Designing a minibinder for an actinomycete DUF397 protein

The surface this binder covers has strands bearing valines and aromatic rings, a helix with tryptophan and phenylalanine, a polar stretch rich in lysine and serine, and a largely nonpolar tail. It belongs to a DUF397 domain-containing protein from Actinomycetes.

Target sequence: MTPDLSRAAWRKSTKSGNNGGCVEVAFLDDGVAVRDTKDRTGPVLVFTNHEWDAFLDGVSKGEFNLP

The starting binder, a helical minibinder of 89 residues: SEELDVEIAFVAGYLLLLALKPGITASEFAEKAREMLRDEGLYDEEIERIIRKMEKEAAKVDSPEEAKKIIRKYALRLAAKAAQKMMNQ

Folding the sequences together gives this model.
């Protein structure tokens, strides 16, 4: 399923350094969307809620650690 | 927390979008990843080890398509490590 981005509330980080201003994030009812601040008409990276929850869960359990 | 999740999304999102940039090379990805992670206070020997492992793998291939797959794999691993460090701060 592709989230509707037409009314997304895009946010920039308030605590990131210079590179933090290059990315915007929107938390939607059905996913998390990320885009380049300087290319807002370009591609948007979208995670479903399931994919985002799985990523955070895997991080907390160390599932992405390198040997 | 919602605030932590937002910060993780910014850092992870930067790395993943960078990996998807058309024409990205391993060298360009590595340099920009180092710069951003230093700016965020997340850069250390663990991060550098992941980046150098990516560079070593990418150096073994001549195909831009194969190099891009390697960059994407390591972008995910860096995003996860960065998120882990933020959860532990």
């Amino acid at each position: 399923m592709t989230p509707d981005l037409s009314r997304a509330a895009w946010r920039k980080s308030t605590k990131s350094g210079n590179n933090g201003g290059c990315v915007e994030v929107a938390f939607l009812d059905d996913g998390v969307a990320v885009r380049d601040t300087k290319d807002r008409t370009g591609p948007v990276l979208v995670f479903t809620n399931h994919e985002w929850d799985a990523f955070l869960d895997g991080v907390s359990k160390g599932e992405f650690n390198l040997p | 927390s919602e605030e932590l999740d937002v910060e993780i999304a910014f850092v992870a999102g930067y790395l993943l979008l960078l990996a998807l940039k058309p024409g990205i090379t391993a060298s360009e990805f590595a340099e920009k990843a180092r710069e951003m992670l230093r700016d965020e206070g997340l850069y250390d020997e663990e991060i550098e080890r992941i980046i150098r492992k990516m560079e070593k793998e990418a150096a073994k291939v001549d195909s831009p398509e194969e190099a891009k797959k390697i960059i994407r794999k390591y972008a995910l691993r860096l995003a996860a490590k960065a998120a882990q460090k933020m959860m532990n701060q």

Every structure here is a computer model of the two proteins together, and every binding outcome is predicted from such models rather than measured. Each mutant is made from the current lead, meaning the best design so far, and all substitutions are in the binder.

1. In binder helix 1, E7 hydrogen-bonds to target S13, I8 rests on target W52 and L56, and Y14 covers target C22 and V23. What do E7R, I8R and Y14L do together? Predicted binding is much weaker, and the model finds no reliable placement for the mutant. Arginine on a nonpolar patch at position 8 is a plausible cause, though it is not tested alone.

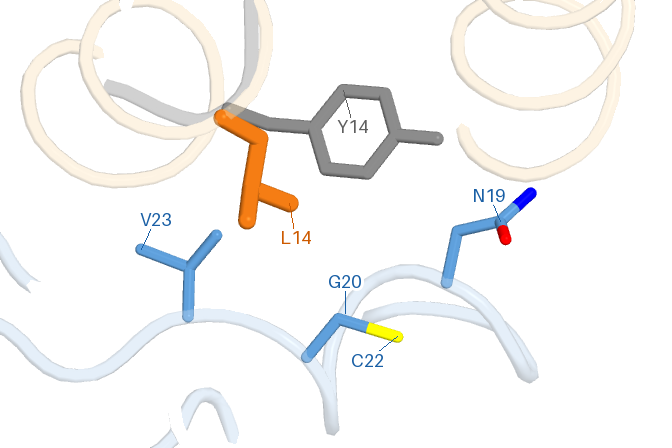
Y14L, with the mutant overlaid on the earlier pose, shows the old side chain in gray, the new in orange, and target N19, G20, C22 and V23 in blue. Dashes in these pictures mark polar contacts in a single prediction; a bond that most other predictions lack is treated as absent in the text.

2. Binder V6 lies against target R11 and F27, while binder K53 has no steady partner and Q84 only grazes target V59 and N65. How do V6E, K53E and Q84E fare? They are predicted to be harmless but bring no gain, so the current lead stays. E6 keeps target F27 and forms a salt bridge with R11, which may only repay the cost of partly burying a charge.

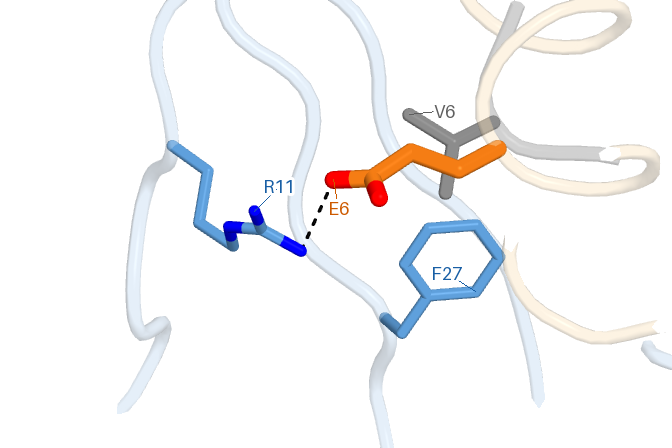
V6E beside target R11 and F27.

3. What happens when L17A shortens a binder side chain that touches target V34, R35 and L45? The mutant is a poorer predicted binder, with an uncertain docking position. Alanine probably cannot reach the strand surface that leucine covers.

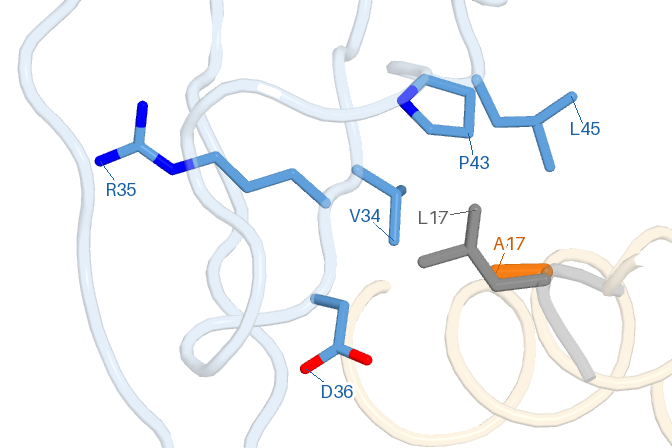
L17A with target V34, R35 and L45.

4. Binder F10 spreads over target R11 to S13 and V23 to V25, binder E7 bonds to target S13, and binder E2 makes no lasting contact. What follows from E2D, E7K and F10H? Predicted binding is about the same, and the set is not kept. D2 and K7 have no steady partners, while H10 retains much of the packing and hydrogen-bonds to the backbone of target R11 and S13. Position 10 apparently accepts a polar group.

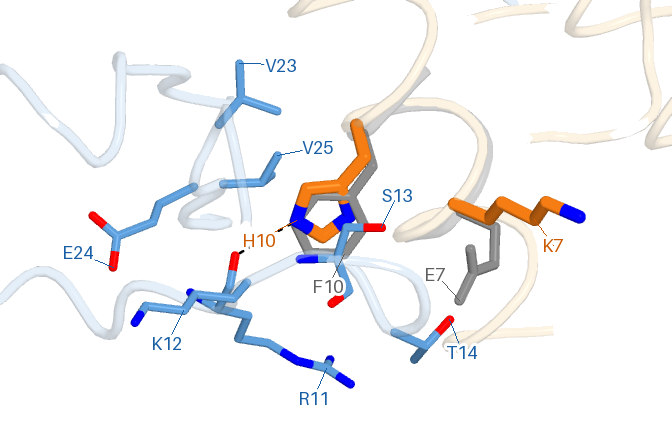
F10H and E7K near target R11, K12, S13, V23 and V25.

5. Binder I8 meets target W52 and L56, A12 meets target F55, and G13 just brushes target V34. How does helix 1 respond to I8L, A12P and G13Q? This mutant comes out far behind in the prediction, with no dependable pose. Proline likely disrupts the helix, and glutamine may not fit where glycine sits.

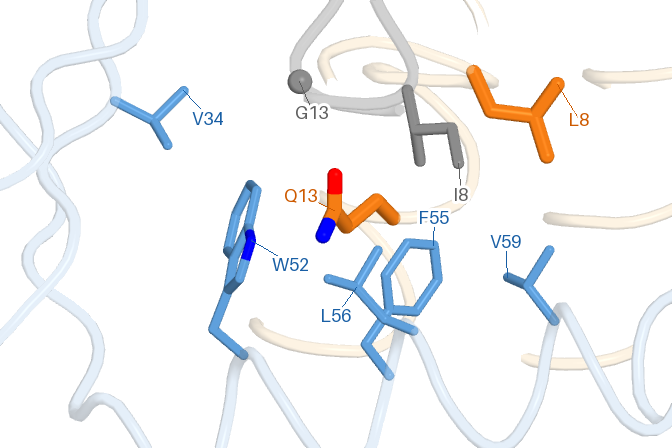
I8L and G13Q with target V34, W52, F55 and L56.

6. Suppose F10I replaces the ring lying across target R11 to S13 and V23 to V25, while A79W and A80W replace helix 4 alanines that respectively graze target F55 and touch F64. What then? Predicted binding is weaker, and no clear arrangement emerges. The tryptophans may be too bulky, but their effect cannot be separated from that of F10I.

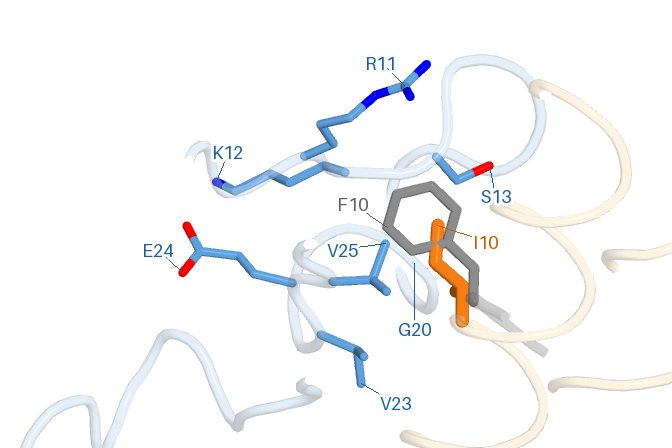
F10I beside target R11, K12, S13, V23 and V25.

7. Binder F10 and Y14 share target V23 among their partners, and K53 in binder helix 3 has none that lasts. What comes of F10E, Y14E and K53Y? Predicted binding is stronger, and this mutant becomes the current lead. E10 hydrogen-bonds to the side chain and backbone of target S13, and both glutamates still touch target V23. Binder Y53 and R49 now meet target L66, and binder E40 pairs with target K15, although I8 loses target L56. The new hydrogen bonds and the extra cover on the tail may both contribute.

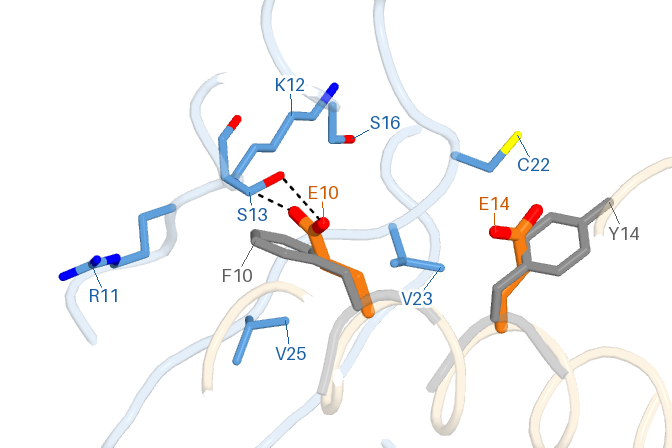
F10E and Y14E with target S13, S16, C22 and V23.

8. Binder A9 sits against target V25 and W52, A12 against target F55, and A83 against target F55 and V59. Where do A9I, A12G and A83P take the design? They are predicted to be very harmful, leaving no trustworthy pose. Glycine and proline both tend to destabilize helices, and isoleucine may crowd position 9.

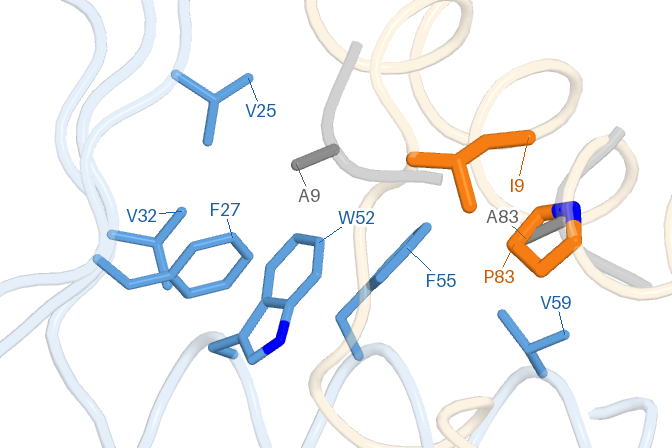
A9I and A83P, overlaid on the earlier pose, with target V25, W52, F55 and V59.

9. In the current lead, L17 still touches target V34, R35 and L45. What does L17A do in this setting? Predicted binding is far weaker, and the placement again becomes uncertain. A loss from this lone substitution in two backgrounds suggests that the leucine anchors its end of helix 1.

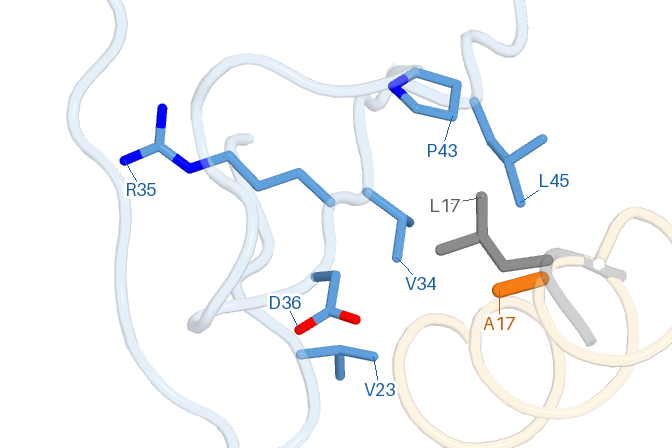
L17A near target V23, V34, R35 and L45.

10. Binder A12 touches target F55, so what does the larger side chain of A12L bring? The mutant comes out far ahead in the prediction and becomes the current lead. L12 reaches target F47 and W52 as well as F55, probably filling an aromatic hollow that alanine leaves partly empty. That seems to outweigh the contacts lost by binder E10, L17 and E40 with target V25, V34 and K15, respectively.

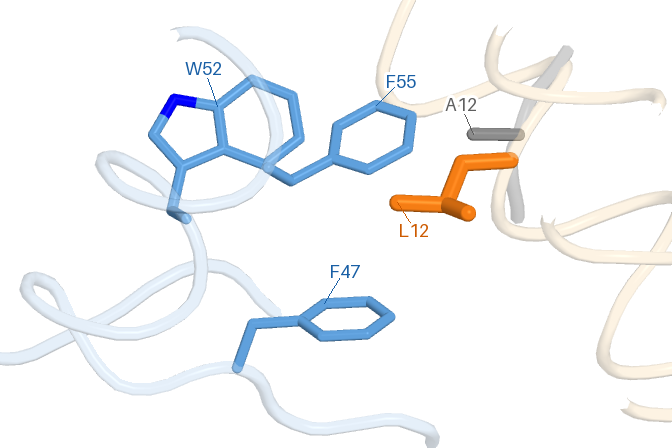
A12L among target F47, W52 and F55.

11. Binder D5 leans on target F27. What is the effect of D5Q? It is predicted to be harmful. Q5 keeps target F27 and adds a hydrogen bond to W52, while binder R49 slips off target L66. These contacts do not clearly explain the loss, but they show that an added hydrogen bond guarantees nothing.

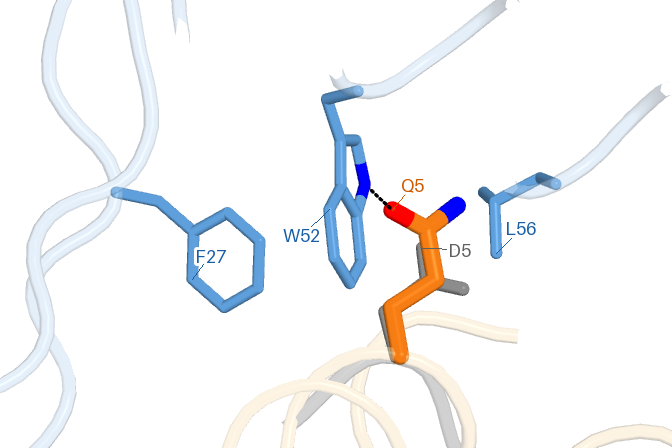
D5Q beside target F27, W52 and L56.

12. Binder I8 now contacts target W52 and L56, E10 hydrogen-bonds to target S13 and S16, and E14 touches target C22 and V23. How do I8V, E10F and E14Q compare? The mutant is a much poorer predicted binder. V8 misses target L56, F10 packs without glutamate's hydrogen bonds, and Q14 keeps only target V23. Binder E3 also lets go of target R11, S13 and T14. A looser hold on the polar stretch and shorter reach at position 8 may share the blame.

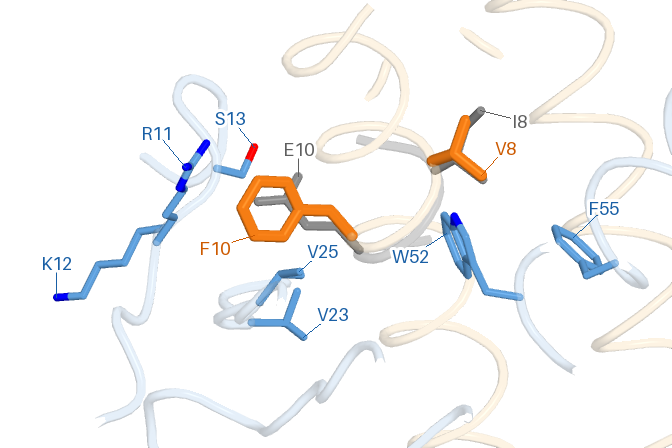
E10F and I8V with target S13, V23, V25 and W52.

13. Binder V6 lies along target R11, K12, S13 and F27, while E31 and E40 in binder helix 2 have no steady target partner. What about V6L, E31R and E40K? The set is predicted to be helpful, and all three pass into the current lead. L6 keeps valine's contacts and extends to target V25, though binder E2 and E3 lose salt bridges to target R11. R31 and K40 form no lasting contacts, so leucine's reach is the likeliest reason, but the change in charge could also matter.

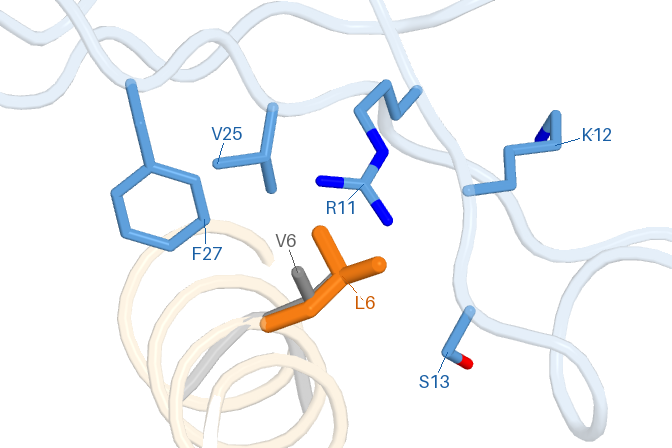
V6L with target R11, K12, S13, V25 and F27.

14. Binder L6 now spans that patch, E7 forms a salt bridge with target K15, and R49 skims target L66. What results from L6Y, E7V and R49M? Predicted binding is much weaker. Y6 holds target R11, V25 and F27 but loses K12 and S13, and neither V7 nor M49 engages the target. The ring may fit poorly, and the missing salt bridge may add to the cost.

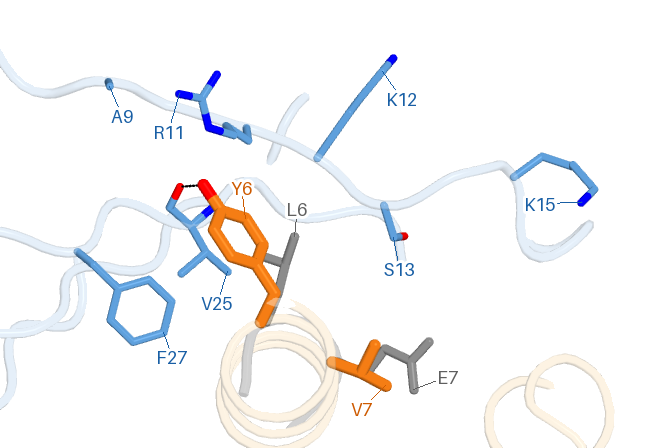
L6Y and E7V near target R11, K15, V25 and F27.

15. A58 in binder helix 3 has no regular contact with the target. Does A58V make a difference? The mutant comes out about level in the prediction and is not carried forward. Binder E10 gains a hydrogen bond to target S16, but V58 stays away from the interface, which probably explains why so little changes.

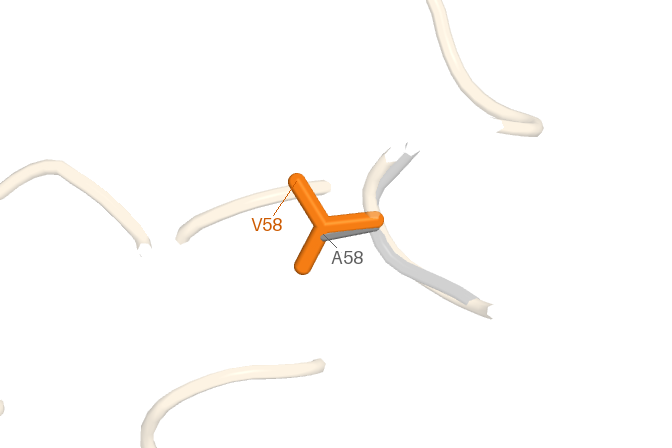
A58V, with no target residue close enough to draw.

16. Binder I8 rests on target W52 and L56, L76 rests on target F55 and F64, and A79 scarcely reaches target F55. How do I8F, L76V and A79I turn out? They are predicted to be very harmful. F8 and I79 both meet target F55, but V76 falls short of it, and binder L12 and A80 lose it too. The added bulk may displace better packing around that ring, despite new hydrogen bonds elsewhere.

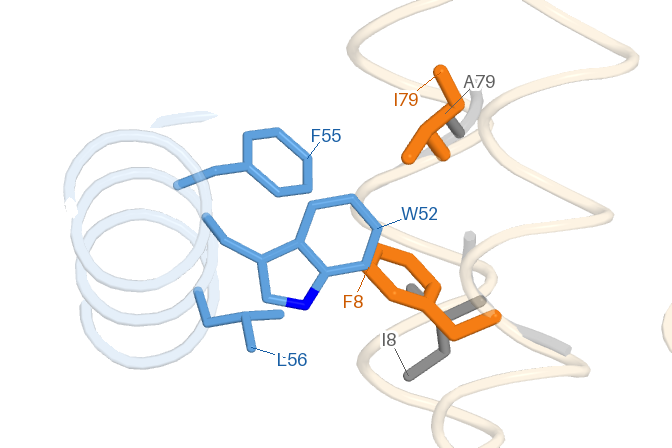
I8F and A79I around target W52, F55 and L56.

17. Binder E7 pairs with target K15, L12 sits among target F47, W52 and F55, and E14 hydrogen-bonds to the backbone of target C22. What do E7Q, L12I and E14N yield? The result is a poorer predicted binder. Q7 loses the salt bridge, I12 misses target F47, and N14 touches target G21 and V23 without the backbone bond. Binder I8 also leaves target W52 and L56. Even between similar side chains, charge, branching or length seems to matter.

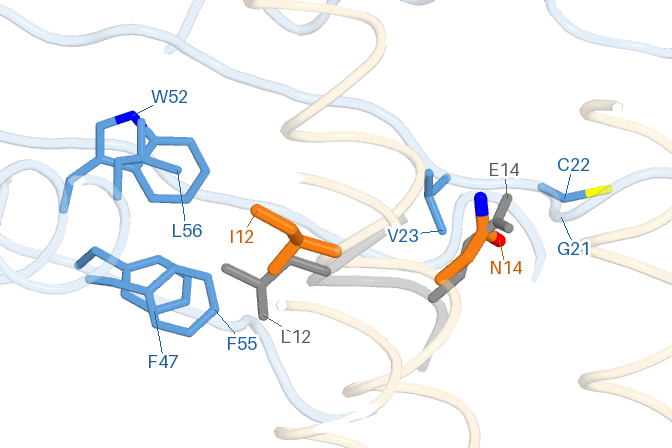
L12I and E14N with target G21, C22, V23, F47, W52 and F55.

18. In binder helix 4, L76 and A80 both contact target F55 and F64, and R77 lies on target L66. What happens with L76K, R77Y and A80V? The mutant falls far behind in the prediction. Y77 keeps target L66 and V80 adds target V59, but K76 makes no steady contact. Trading leucine for a charge beside aromatic rings is the likeliest cause, though it is not isolated.

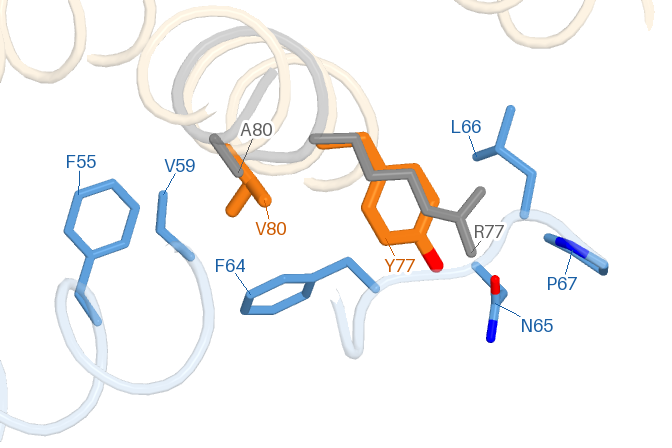
A80V and R77Y near target F55, V59, F64 and L66.

The best design is mutant 13, which carries V6L, F10E, A12L, Y14E, E31R, E40K and K53Y. Its predicted binding is far stronger than that of the starting design, and its interface is modeled with confidence.

Final sequence: SEELDLEIAEVLGELLLLALKPGITASEFARKAREMLRDKGLYDEEIERIIRYMEKEAAKVDSPEEAKKIIRKYALRLAAKAAQKMMNQ

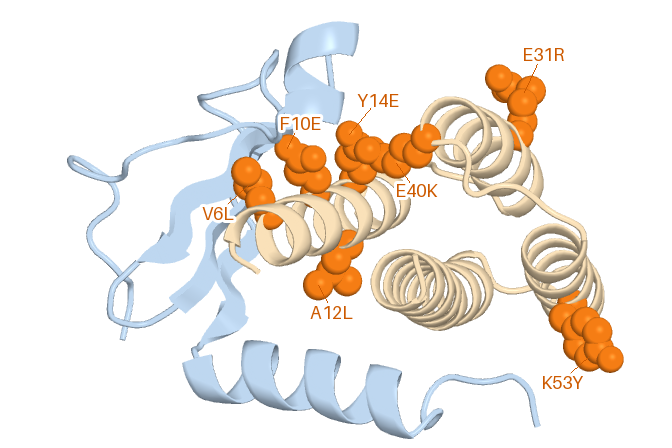
The final complex, with the target in pale blue, the binder in pale orange and the side chains that differ from the start as orange spheres.

What, then, does this target want from a binder? The predictions favor leucine at binder position 12, among target F47, W52 and F55, and at 17, against target R35 and L45. Single substitutions support both choices, and they also favor aspartate over glutamine at 5.

The remaining preferences come from combined substitutions and are less certain. On the nonpolar surface, the predictions favor leucine at 6 for target V25 and F27, isoleucine at 8 for target W52 and L56, leucine at 76 for target F55 and F64, and tyrosine at 53 for target L66. Along the polar edge, they favor glutamates at 7, 10 and 14, which meet target K15, S13 and the C22 backbone. They argue against proline in the contacting helices, positive charge at binder positions 8 and 76, and side chains larger than alanine at 9, 79 and 80.